# Substitutions in a minibinder against a GIY-YIG domain-containing protein

The target is a GIY-YIG domain-containing protein: MPSKVALIWSVYILRCADGTLYTGIAKDVDGRLASHNDGAGAKYTRSRLPVRLVFREEVGDHGAALRREIKIKAMAAGEKRELIATAGMPSNRADIKNLSQ

The starting minibinder is: EVRRLPGGYYLVESKRGRRSIVSVRRDKKKGTINVYLINREGRKVFVIVDNDRELDYFFYKFAKALD

Predicted starting complex, target first:
Amino acid sequence: MPSKVALIWSVYILRCADGTLYTGIAKDVDGRLASHNDGAGAKYTRSRLPVRLVFREEVGDHGAALRREIKIKAMAAGEKRELIATAGMPSNRADIKNLSQ
Amino acid sequence: EVRRLPGGYYLVESKRGRRSIVSVRRDKKKGTINVYLINREGRKVFVIVDNDRELDYFFYKFAKALD
């Protein structure tokens, strides 16, 4: 059976030149990254080039990727950094307050 | 607890003894470190860090998340 990885939607996070994070989805993440850096990407990233890929997660169908994208975009910057640092492992640490001590 | 294995793999073990194998590849052209793994949901995940200090921090956080 041939691999289906190239046909699977991924969610990805870019670090922009100003240190901010951008979230998107694509089937060809490498191609989308190149488009961003060529100035053919999103308006947000065009004013913050170059951008670097820091996280990619293979999700599945387009709808699943859209739902994942929405969840990630709703995260505060610190939550996104935690997602990246744990490689997307579910870290449902009981009460975030234990981490803020 | 992280053990380096041949071939750019690392065995990461949590405090409770849960284990995962992480593939690490250095990108000499970009000067970055590519980290590959399969998470608990069976999804392939790819993380890029800039240096060994960030890699150590990733291993620390990832090992805790295994629990």

All structures and binding outcomes here are computed predictions, not measurements.

## Y36R

Would ordering Y36R give us a better binder than we have now?

Prediction: Yes, a better binder. Neither tyrosine nor arginine at this position on binder strand 4 keeps a contact with the target. Binder R43 newly rests against target V59, but that hardly explains the gain. This candidate becomes the incumbent.

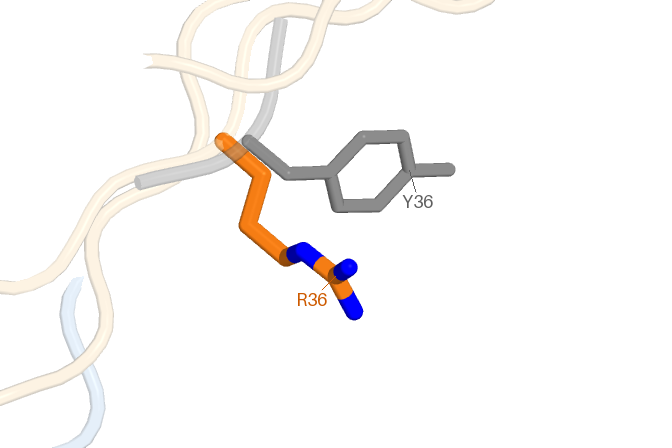
Y36R has no target residue near enough to draw; close-ups show old side chains in gray, new ones in orange and target residues in blue. In every panel, a dashed line is a polar contact in that particular model; the text goes by what most predictions agree on, which may be fewer bonds.

## Y57M+K61F

Does Y57M+K61F hold on to the target more tightly?

Prediction: Seemingly not; its grip stays similar. On binder helix 1, M57 loses tyrosine's faint contact with target A85. Binder F61 still meets A85 but cannot form lysine's salt bridge to target E82, so that bridge seems dispensable, at least in this pairing. The incumbent stays.

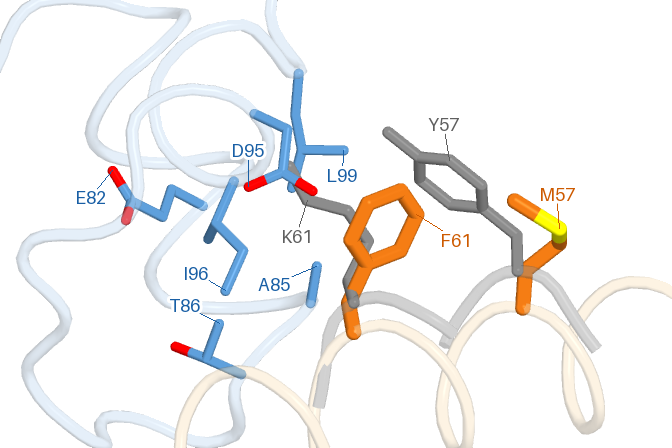
Y57M+K61F, with target residues including E82, A85 and T86.

## V45S+I48W

Would V45S+I48W be worth keeping for binding purposes?

Prediction: Not especially; binding barely changes. On binder strand 5, S45 gives up valine's packing against target F55 and E57 but hydrogen-bonds to the backbone of target A87. The larger binder W48 keeps isoleucine's contacts and also reaches target F55 and R56. Losses and gains may cancel, and neither substitution is kept.

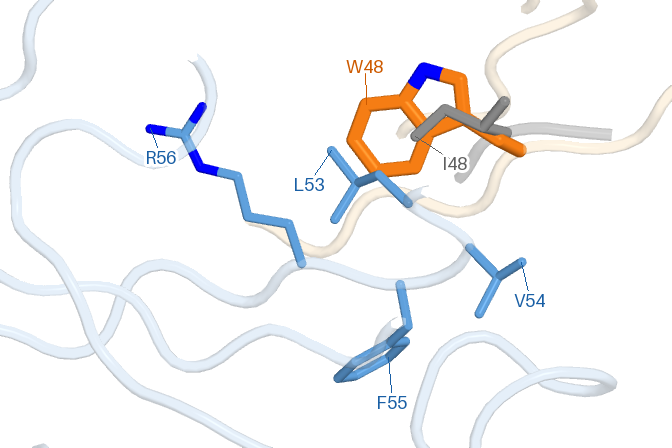
I48W beside target L53, V54, F55 and R56.

## L37F

Would L37F give us a better binder than the incumbent?

Prediction: No, a worse binder. Both side chains reach target A87 from binder strand 4, but with phenylalanine the binder shifts. Binder Y9 and S20 find new contacts, while binder F62 leaves target M89. The ring may be too bulky for the original fit, so leucine stays.

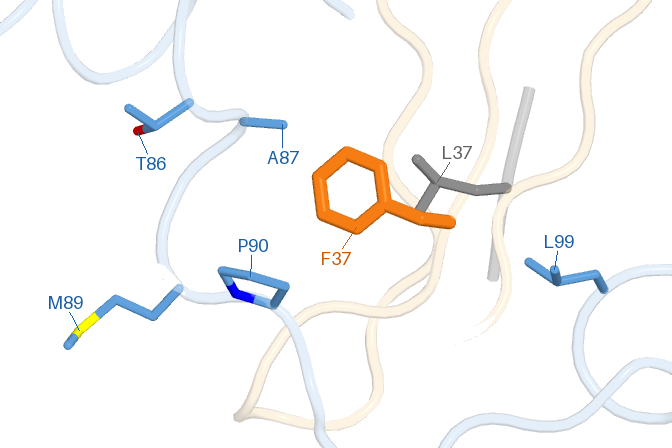
L37F, with target residues including A87, M89 and P90.

## V35I

Does the V35I candidate grip the target more firmly?

Prediction: Seemingly not; its hold is much the same. Neither residue at this site on binder strand 4 engages the target consistently, so the extra carbon probably adds nothing to the interface. We keep valine.

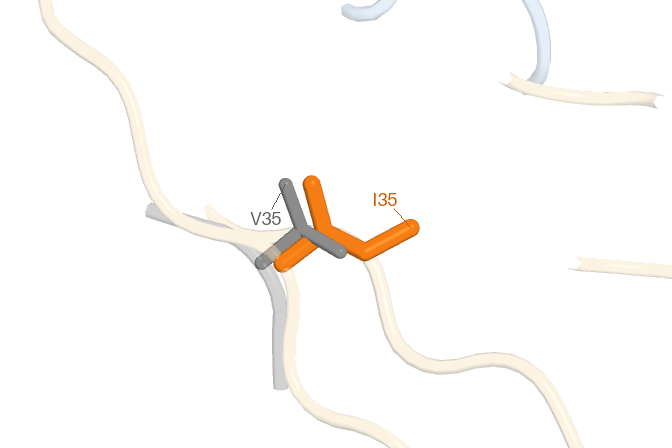
V35I, with no target residue close enough to show.

## K44L

If we adopted K44L, would it be worth keeping?

Prediction: Not especially; binding hardly moves. Like lysine, leucine on binder strand 5 lies against target E58 and shares a backbone hydrogen bond with it, a bond that needs no charged side chain. Binder R43 loses target V59 without evident cost. The incumbent stands.

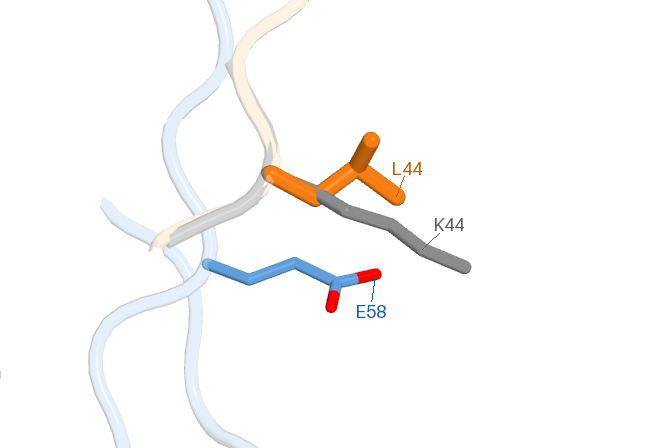
K44L next to target E58.

## A65Q

Would ordering A65Q get us a better binder?

Prediction: No, a worse one. Glutamine on binder helix 1 touches target T86 as alanine does, but the binder settles differently and its F62 parts from target M89. A longer, polar side chain may not fit this close approach. Alanine remains.

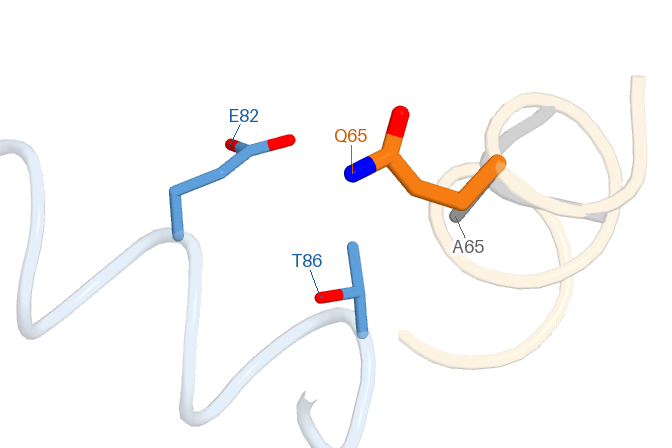
A65Q near target E82 and T86, with the old binder laid onto the new pose.

## R43H

Does R43H tighten the hold on the target?

Prediction: Seemingly not; the grip stays similar. Arginine on binder strand 5 forms a salt bridge with target E57 but sits near the positive target R68. Histidine hydrogen-bonds to E57 instead, adds packing against target E58 and avoids the like-charge pairing; binder N39 also bonds to E57. The trade appears even, and arginine stays.

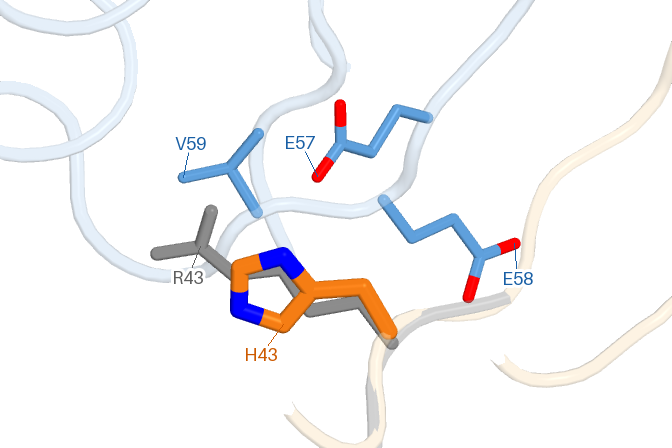
R43H with target E57, E58 and V59.

## R40F

Is R40F worth adopting for the sake of binding?

Prediction: No, binding declines with it. Arginine in this binder loop only grazes target M89 and P90, whereas phenylalanine settles against M89. That looks like a reasonable hydrophobic match, so the contacts do not explain the decline. The incumbent holds.

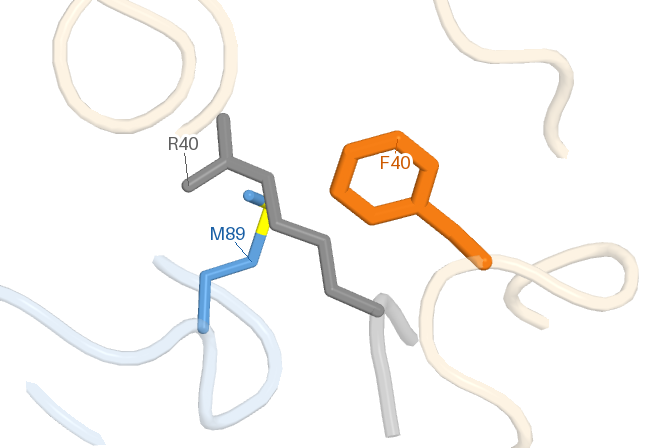
R40F beside target M89, with the old binder superimposed on the new pose.

## R16T

Would R16T improve on the binder we have?

Prediction: No, it gives an equivalent binder. This binder loop position makes no lasting target contact with either side chain, which may be why losing the charge matters little. We keep arginine.

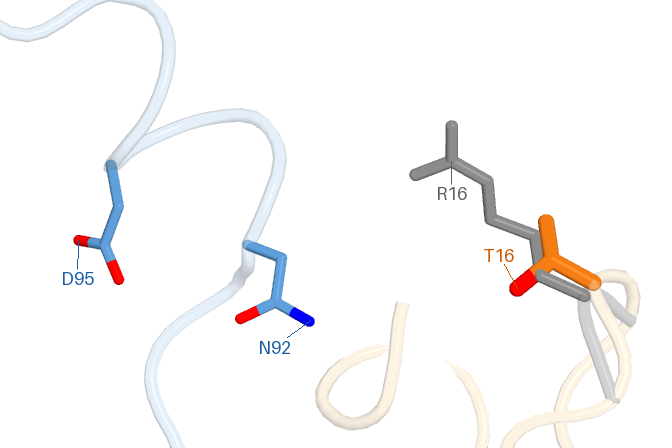
R16T with target N92 and D95.

## V47S

Does the V47S candidate hold the target more tightly?

Prediction: Seemingly not; its grip loosens greatly. Valine on binder strand 5 rests against target A87. With serine, the binder cannot be placed reliably, so its contacts are unknown. Losing a hydrophobic, strand-favoring residue may unsettle the strand that pairs with the target. Valine stays.

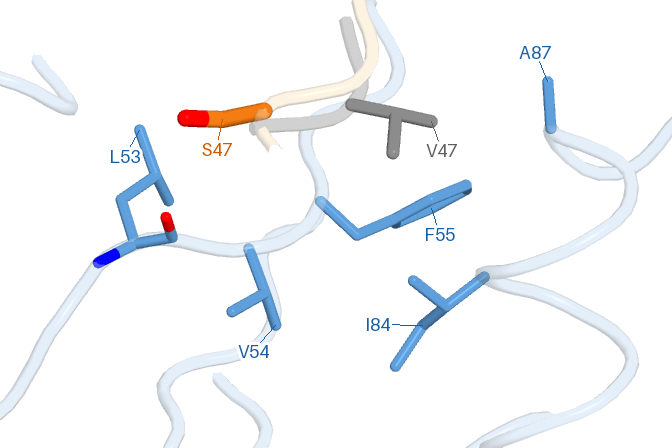
V47S laid onto the earlier design's pose, with target residues including F55, I84 and A87.

## R16K

Would R16K earn a place in the design?

Prediction: Not especially; binding barely changes. Lysine preserves the binder loop's charge and, like arginine and threonine, finds no stable partner on the target. The position seems tolerant, and the incumbent is unchanged.

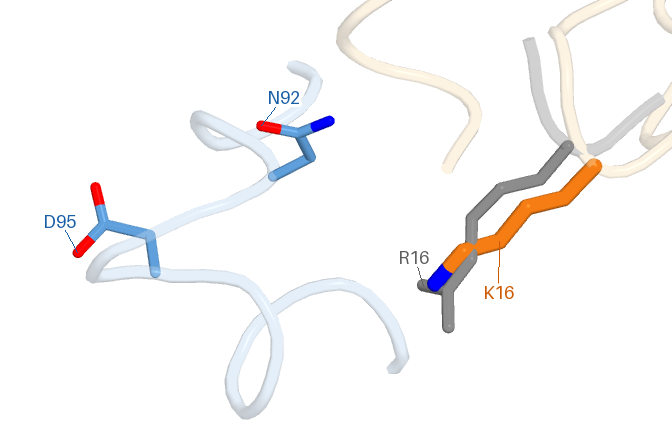
R16K with target N92 and D95.

## R40L

Would ordering R40L give us a better binder?

Prediction: No, an equivalent one. Leucine replaces arginine's glancing contacts with packing against target M89, while binder R43 and V47 lose touch with target V59 and A87, respectively. This loop may accommodate leucine more easily than an aromatic ring, but neither helps. Arginine remains.

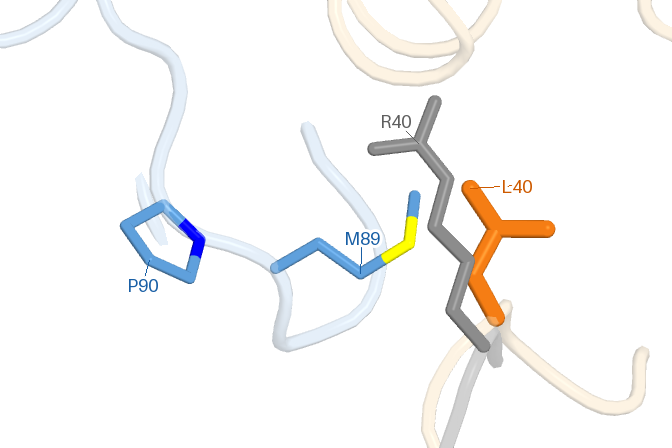
R40L beside target M89 and P90.

## A65D

Does A65D strengthen the grip on the target?

Prediction: Seemingly not; the grip loosens. Aspartate keeps alanine's contact with target T86 and adds a salt bridge to target R93. Yet the binder moves, and its R43, V47 and I48 each lose some packing. As with glutamine, a larger polar residue here seems to disturb the wider fit. Alanine stays.

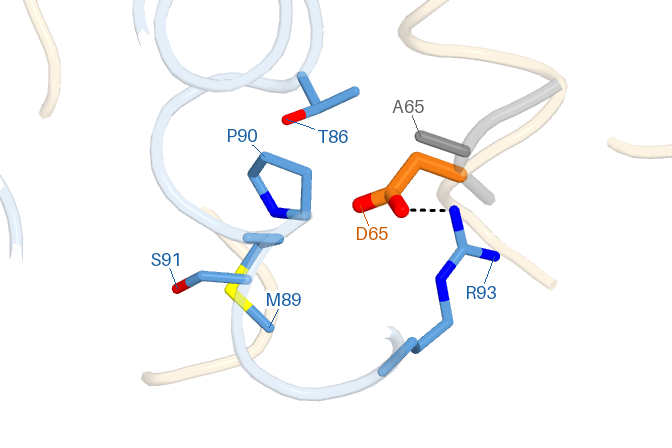
A65D, with target residues including T86, M89 and R93.

## F46L

If F46L were adopted, would it be worth keeping?

Prediction: Yes, binding improves with it. Leucine on binder strand 5 retains the packing and backbone hydrogen bond with target R56 but drops phenylalanine's contact with target E58. Binder N39 gains a hydrogen bond to the backbone of target A87, although binder R36 nears the like-charged R56 and binder R43 and V47 lose some packing. The smaller side chain may seat the strand better, but these mixed changes leave the cause uncertain. The new incumbent is Y36R+F46L.

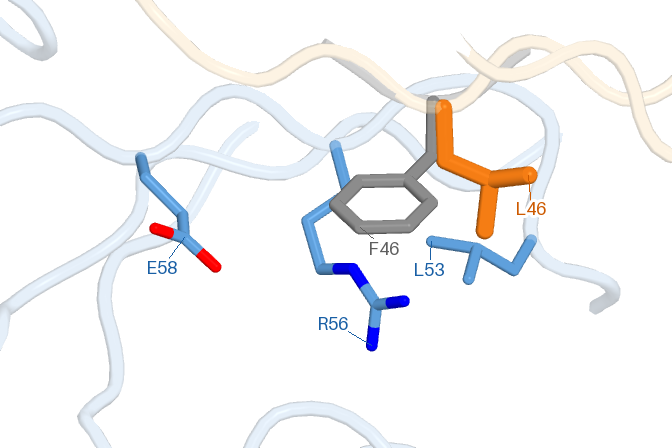
F46L with target L53, R56 and E58.

## E1S+D50T

Would E1S+D50T give us a better binder than we have now?

Prediction: Yes, a better binder. Position 1, on binder strand 1, has no persistent target contact before or after. In a binder loop, T50 gives up aspartate's salt bridges to target R15 and R52 and merely brushes R52. These contacts do not explain the gain, and neither substitution can be credited alone. Both are carried forward.

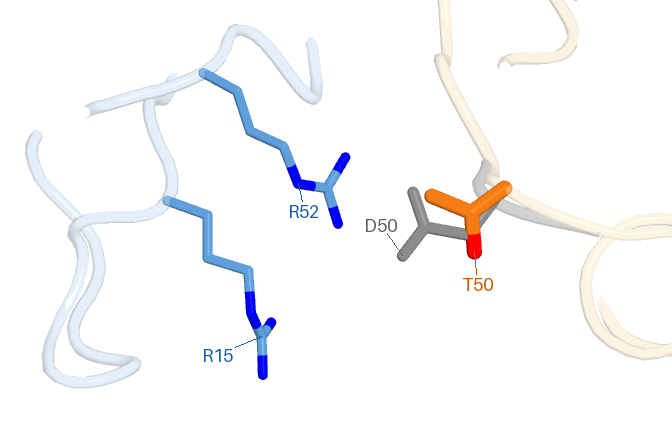
D50T near target R15 and R52.

## Y36R+F46L+E1S+D50T

This combination is the best design overall, with a confidently modelled interface and far better predicted binding than the start.

Its sequence is: SVRRLPGGYYLVESKRGRRSIVSVRRDKKKGTINVRLINREGRKVLVIVTNDRELDYFFYKFAKALD

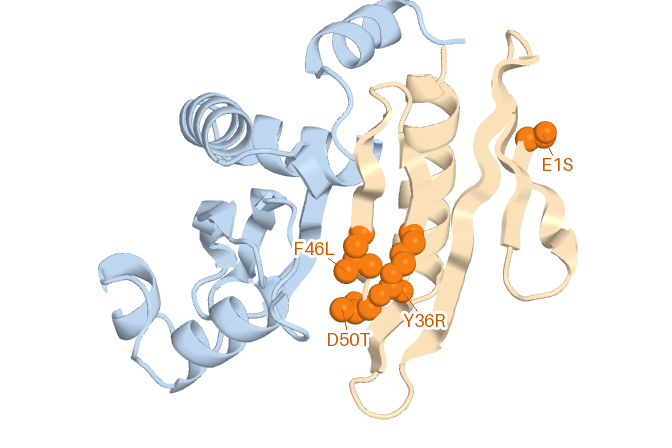
The final complex, with the target pale blue, the binder pale orange and side chains that differ from the start as orange spheres.

## What does this target want from a binder?

The predictions favor a binder strand whose positions 44, 46 and 48 pair backbone to backbone with target E58, R56 and V54. Along that strand, they prefer leucine to phenylalanine at 46 and strongly prefer hydrophobic valine to serine at 47. Position 44 accepts lysine or leucine, and 43 accepts arginine or histidine as a polar partner for target E57.

They also favor hydrophobic cover for the target stretch from A85 to M89, supplied by binder L37, F58, F62 and L66, with a small alanine at 65. Arginine at binder position 36 and the S1 and T50 pair are favored too, for unclear reasons.

Besides serine at binder position 47, the predictions argue against phenylalanine at 37 or 40 and glutamine or aspartate at 65. Salt bridges alone are a poor guide: predicted binding falls in a candidate that gains one and rises in a candidate that gives them up.